# Tuning a minibinder against a cupin domain-containing protein

The target was a cupin domain-containing protein from Actinomycetota.

Target sequence: MTQLFVLGDEAEASDAPAVVLLDMPPGYVLFRHAHICHRFEVVVKGSMRAGDRTLGPGDVMEAKPGEWYGPHVAGPEGCTTAEVFGTLDGVFRVLAESDDGPREYDFRRGEVPPDYEPLL

Starting binder: MEIEIERNPDGTYDVDIDADEEDHAILATAVAMLLAALRLGSEKLRKEAKRFLEENGFDAFEELEREVRR

This is the structural model for those sequences.
Amino acid sequence: MTQLFVLGDEAEASDAPAVVLLDMPPGYVLFRHAHICHRFEVVVKGSMRAGDRTLGPGDVMEAKPGEWYGPHVAGPEGCTTAEVFGTLDGVFRVLAESDDGPREYDFRRGEVPPDYEPLL
Amino acid sequence: MEIEIERNPDGTYDVDIDADEEDHAILATAVAMLLAALRLGSEKLRKEAKRFLEENGFDAFEELEREVRR
């Protein structure tokens, strides 16, 4: 399940910060990608394997604009994260691997990275 | 409330908050918002973190901001 919250009183501003609540079932693999904005992800419930680290409740991962991260693997109890994005535009615009190397995908245009597994 | 925040060289933060599961989720989210606000220099995000805490019934903003800035 994915929920999006735009922060602040300004409507529809592309530079408005946003929060995404992401609820990953046990063993879910969040593919390797990057966002065009600064992003912080906090584990609020469960756990997530990120490289050599296992992140538990309260732990945060920072990703700079264009900085690739993942894959992340939800632990045996699943993982709920809150993702704080510097801009609303950055939620939807991602860099991901394709057959022709890295490229940008925009979810608002219906573009879906090849390794993306949808969450309901 | 006891809260500890440690930034690691790999860009992760170890955050320890002594709270029950429901309160912990809200407080941890506020910590992430304040980390982002500090890193981005965003007064708007800082104010939204305060609003988020107040809406959820917490009088903890100043304590959390102090720990984030350490």

Nothing was measured in the lab: all structures were predicted, and each effect was judged by the model's interface score.

## 1. T12→Q / V15→Y

On the binder's second strand, T12 hydrogen-bonded to target R53 and rested on M61, while V15 lay against target G58 and made a backbone hydrogen bond to D59. The mutant was inferior by the score, so the starting design remained the baseline. It could not be placed reliably on the target. Larger side chains may have hindered strand pairing.

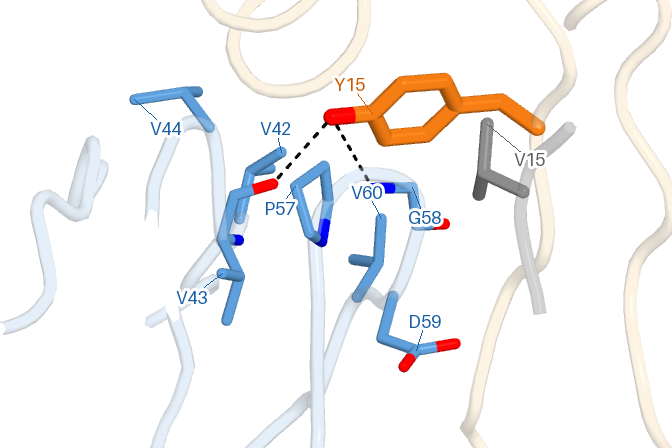
Binder V15→Y (old side chain gray, new orange), with target residues including G58, D59 and V60 in blue. Here and below, any dashes link polar atoms that lie close in one sampled model; a bond that most other predictions lack is treated as absent in the text.

## 2. E21→L / T29→D / L35→I

In the binder's first helix, E21 grazed target K45, T29 grazed target V42, V44 and A82, and L35 leaned on target F40 and V60. Predicted binding was weaker, and no dependable complex emerged. Burying aspartate's charge among nonpolar residues was a plausible cost, though it was not tested alone.

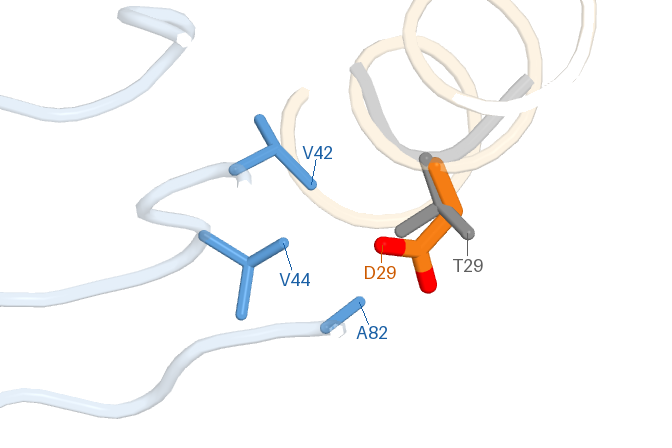
Binder T29→D, overlaid on the earlier design's pose, beside target V42, V44 and A82.

## 3. H24→K / A28→V / K44→T

Binder H24 rested on target P57, and A28 just reached target V42 and G58. In the second helix, K44 formed a salt bridge with target E10 and touched P17. Predicted affinity was higher, and this mutant became the baseline.

V28 now sat firmly against target V42 and G58, and binder V15 gained a backbone hydrogen bond with G58. K24 only brushed target P57, while T44 kept the P17 contact without the salt bridge. Valine's extra methyl groups may have filled a gap and settled the neighboring strand, but the three changes shared the credit.

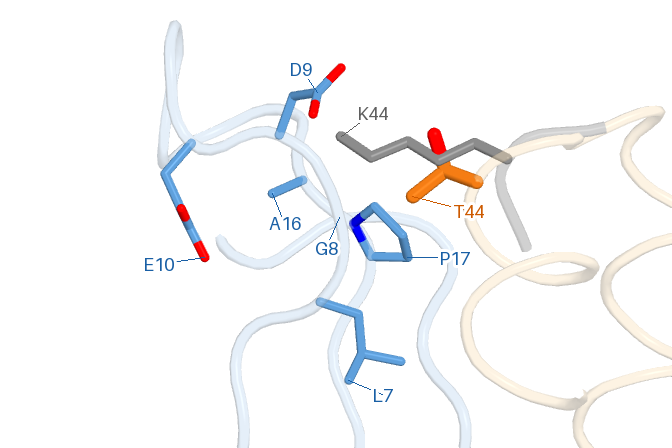
Binder K44→T near target E10 and P17.

## 4. Y13→F / K24→E

Binder Y13 lay against target F40 and V60, paired with the V60 backbone and hydrogen-bonded to E62. K24 lightly touched target P57. Together, the changes were expected to hurt.

F13 kept the packing and backbone pairing but lacked the hydroxyl for E62, and E24 grazed target G58. Binder L40 gained contact with target G86, while V15 lost its packing against target G58 and E48 its hydrogen bond to target G8. Either the missing hydroxyl or the charge reversal could have contributed.

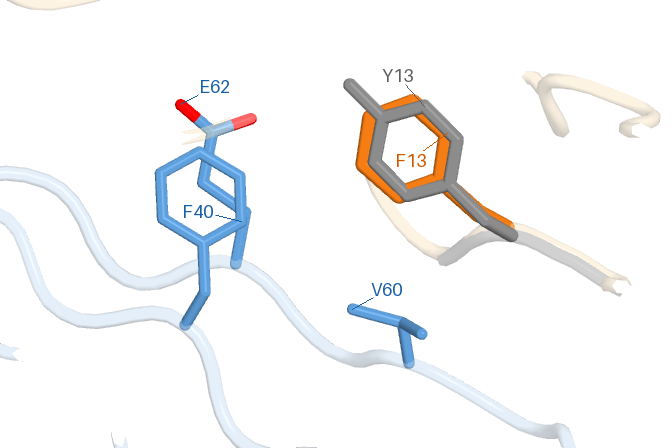
Binder Y13→F with target F40, V60 and E62.

## 5. E4→K / T29→I

Binder E4, on the first strand, had no lasting target contact, and T29 rested against target A82. The mutant was superior by the score, and both changes were carried forward.

I29 engaged target V44 as well as A82, while K4 found no steady partner. A larger, nonpolar side chain probably suited this hydrophobic patch better than threonine, although a charge effect from K4 remained possible.

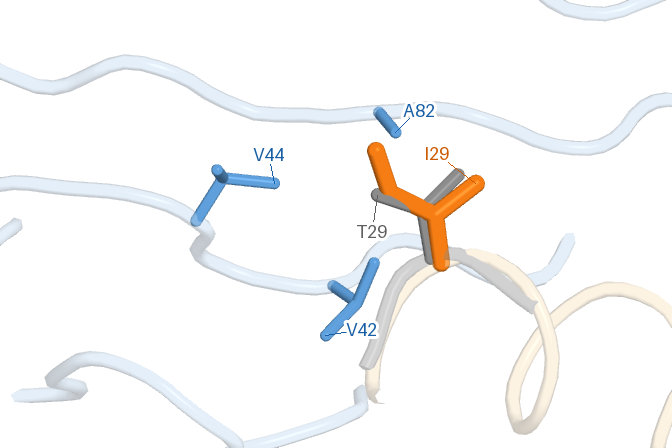
Binder T29→I beside target V42, V44 and A82.

## 6. K24→E / A36→V / E48→K

Binder K24 skimmed target P57 and G58, A36 nestled against target F40 and V84, and E48 lay along target L7. Predicted binding was much weaker, with no trustworthy placement. Valine may have crowded a space sized for alanine, or either charge reversal may have been unfavorable.

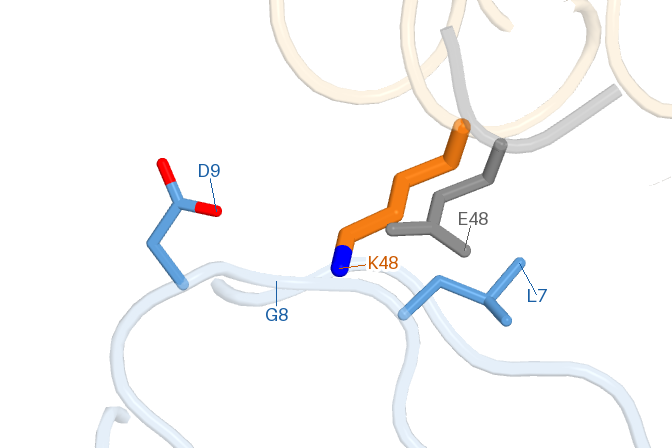
Binder E48→K near target L7, G8 and D9.

## 7. I29→V / T44→S

Binder I29 contacted target V44 and A82, and T44 contacted target P17. Predicted affinity was far lower, and the binding geometry was uncertain. Each change removed just one carbon, suggesting that close nonpolar packing mattered at one or both sites.

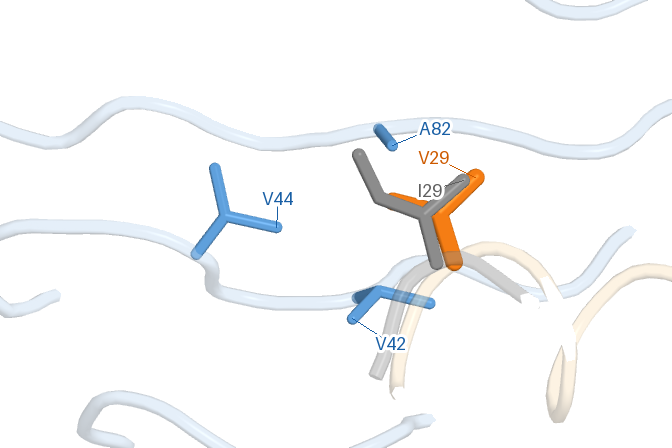
Binder I29→V with target V42, V44 and A82.

## 8. A32→S / M33→V

Midway along the binder's first helix, A32 sat on target V42, while M33 made glancing contact with target L7 and V84. The pair was expected to hurt badly, and the model found no convincing arrangement. Serine may have put a hydroxyl against a greasy surface, and both new residues generally favor helices less than those they replaced.

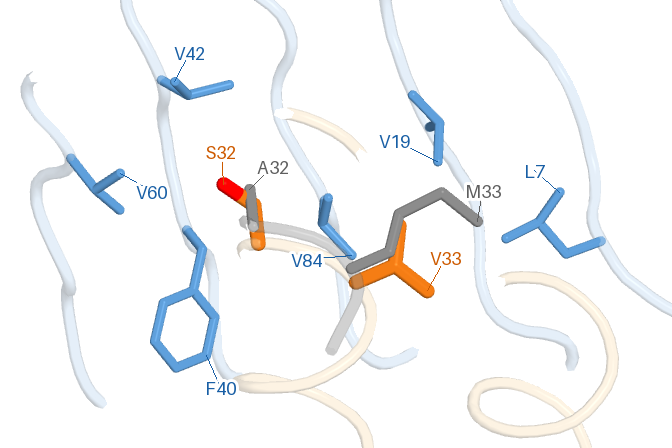
Binder A32→S / M33→V among target L7, F40, V42 and V84.

## 9. G11→R / Y13→Q

Binder G11 paired with the backbone of target E62, and Y13 contacted target F40, V60 and E62. Predicted binding was essentially unchanged, and the baseline was kept.

Both positions retained their backbone hydrogen bonds. Q13 still touched target V60 but lost tyrosine's contacts with F40 and E62. Strand pairing may therefore have mattered more than the ring or its hydroxyl, unless R11 offset their loss.

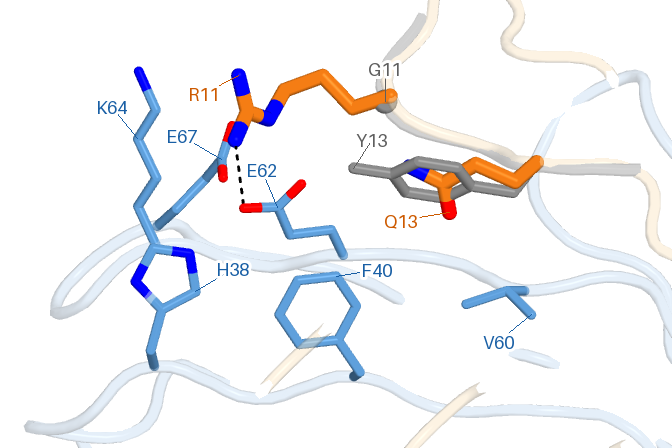
Binder G11→R / Y13→Q near target F40, V60, E62 and E67.

## 10. Y13→G / M33→S / L45→I

Binder Y13 met target F40, V60 and E62, M33 brushed target L7 and V84, and L45 pressed against target P17 and V84. The mutant was far inferior by the score and had no reliable pose. Glycine could have loosened the strand, while the other changes could have disturbed packing around target V84.

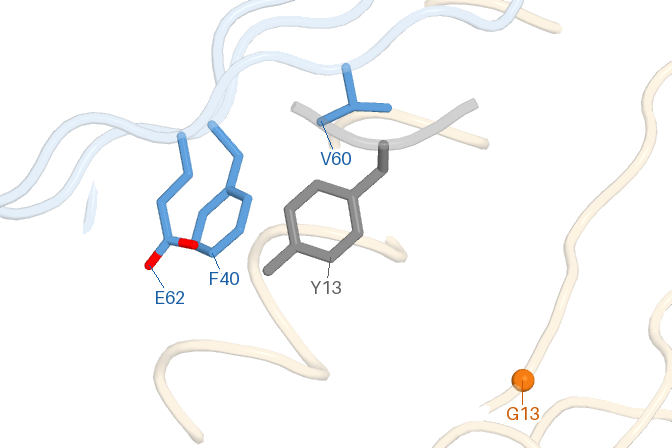
Binder Y13→G, overlaid on the earlier design's pose, with target F40, V60 and E62.

## 11. I29→K / T44→S

Binder I29 covered target V44 and A82, and T44 adjoined target P17. Predicted affinity was much lower, with no well-defined complex. Lysine's charge seemed a poor match for the nonpolar patch. However, mutant 7 also carried T44→S, so serine might have contributed to both losses.

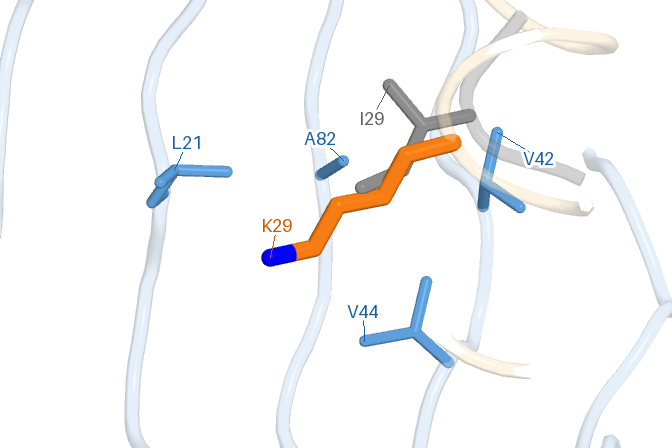
Binder I29→K beside target L21, V42, V44 and A82.

## 12. N8→Q / V28→M / L35→Y

Binder N8, on the first strand, scarcely reached target R53. V28 fitted against target V42 and G58, and L35 against target F40 and V60. Predicted binding was far weaker.

Q8 stayed marginal, M28 added contact with target P57, and Y35 kept target F40 but lost V60. Two bulkier residues on one helix face may have prevented a close fit.

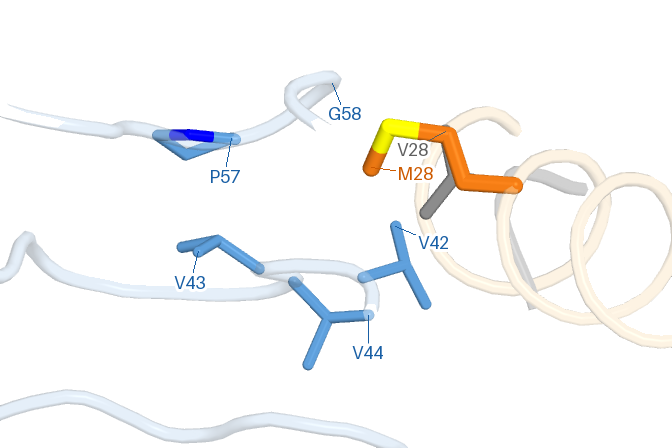
Binder V28→M near target V42, P57 and G58.

## 13. L40→A / T44→F / E48→K

Binder L40, T44 and E48 rested on target H38, P17 and L7, respectively. These changes were expected to hurt greatly, and the mutant's placement was unresolved. Lost packing at position 40 or crowding at 44 were possible causes. E48→K had also appeared in mutant 6, making it another suspect.

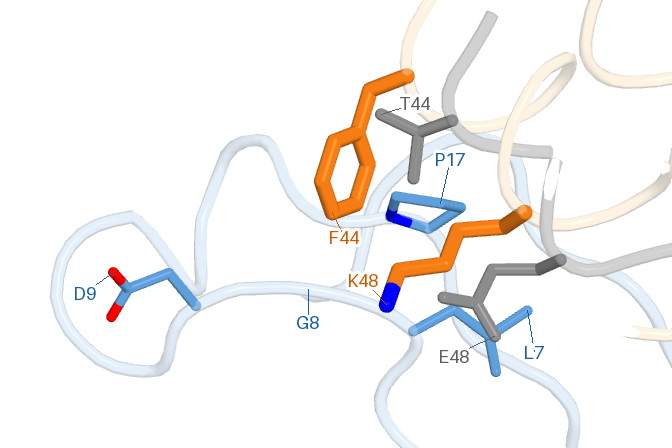
Binder T44→F / E48→K with target L7, G8, D9 and P17.

## 14. T12→S / Y13→F / V28→A

Binder T12 engaged target R53 and M61, Y13 met target F40, V60 and E62, and V28 touched target V42 and G58. By the score, the mutant was markedly inferior.

S12 preserved threonine's contacts, but F13 kept only target V60 and A28 only target G58. Binder V15 lost its packing and backbone bond with G58, and L35 came off V60. That bond had arrived with V28 in mutant 3, supporting the idea that valine helped seat the strand.

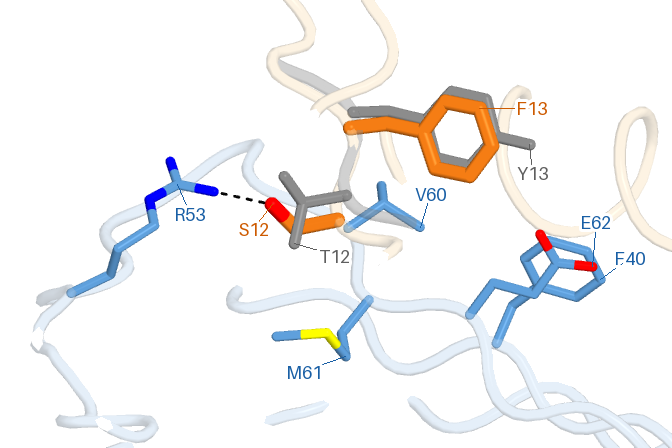
Binder T12→S / Y13→F beside target F40, R53, V60, M61 and E62.

## 15. Y13→K / V28→I

Binder Y13 spanned target F40, V60 and E62, while V28 sat against target V42 and G58. Predicted affinity was sharply lower.

K13 retained only the backbone bond to target V60, and binder G11 lost its pairing with target E62. I28 touched the same residues as valine. Lysine's poorer packing or isoleucine's extra bulk may have shifted the strand.

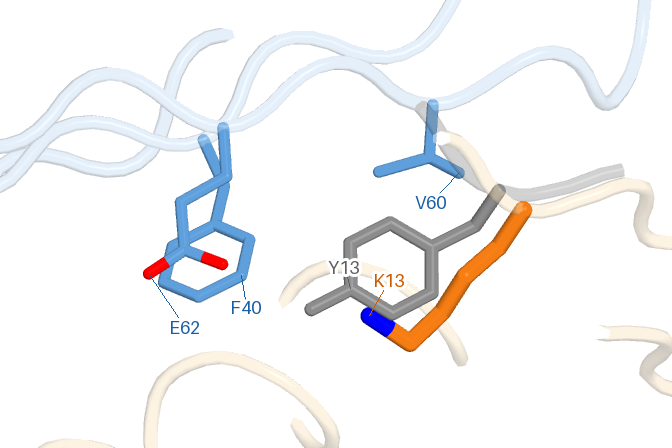
Binder Y13→K with target F40, V60 and E62.

## 16. E6→T / L38→G

Neither E6, on the binder's first strand, nor L38, in its first helix, contacted the target consistently. Predicted binding was stronger, and the mutant became the baseline. T6 and G38 also lacked steady target partners, so their contacts did not explain the gain.

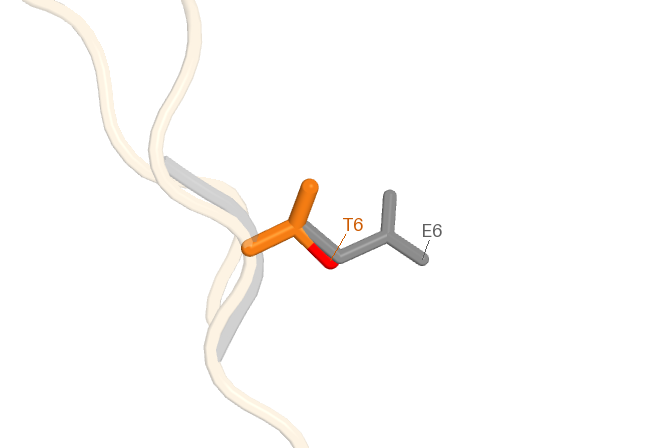
Binder E6→T, with no target residue close enough to draw.

## 17. Y13→M / V28→I

Binder Y13 still met target F40, V60 and E62, and V28 still met target V42 and G58. The mutant was far inferior to the baseline by the score.

M13 kept the packing and backbone pairing but lost the E62 hydrogen bond, and I28 kept valine's partners. Binder G11 and K24 lost their bonds to the backbones of target E62 and P57, and T12's packing moved from target M61 to R53. Both I28 mutants thus lost the G11 pairing, hinting that isoleucine displaced the binder, although both also changed Y13.

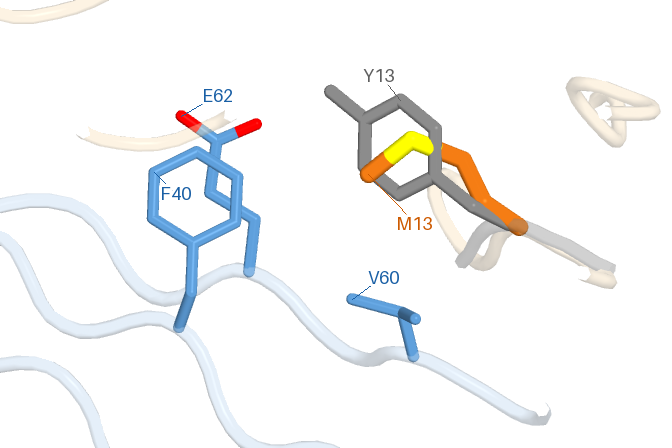
Binder Y13→M near target F40, V60 and E62.

## The resulting design

Mutant 16 was the best overall, carrying E4→K / E6→T / H24→K / A28→V / T29→I / L38→G / K44→T. Its predicted binding was far stronger than the starting design's, and its interface was modelled with confidence.

Final binder: MEIKITRNPDGTYDVDIDADEEDKAILVIAVAMLLAAGRLGSETLRKEAKRFLEENGFDAFEELEREVRR

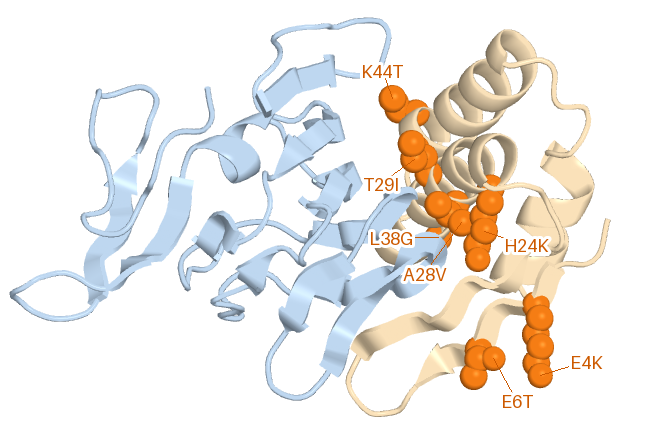
The final complex, with the target pale blue, the binder pale orange and side chains that differ from the start as orange spheres.

## What this target wants from a binder

The predictions favored a binder strand whose backbone at positions 11, 13 and 15 paired with target E62, V60 and G58. Alongside it, binder D10, T12 and D14 offered acidic or hydroxyl groups to target R53. Tyrosine at 13 supplied packing and a hydrogen bond, though glutamine was tolerated together with R11.

They also favored a closely fitted, nonpolar helix face. This meant valine at 28 against target V42 and G58, isoleucine at 29 against target V44 and A82, leucine at 35 against target F40 and V60, and small alanines at 32 and 36. At the edges, binder K24 bonded to the target P57 backbone, R39 formed a salt bridge with target E62, and T44, L45 and E48 covered target P17, V84 and L7.

The predictions disfavored mutants that resized position 28, put charged or polar groups at 29 or 32, enlarged 15, 35 or 36, reversed the charge at 24 or 48, or swapped T44 for serine or phenylalanine. Since every mutant combined changes, each single-position preference remained an inference.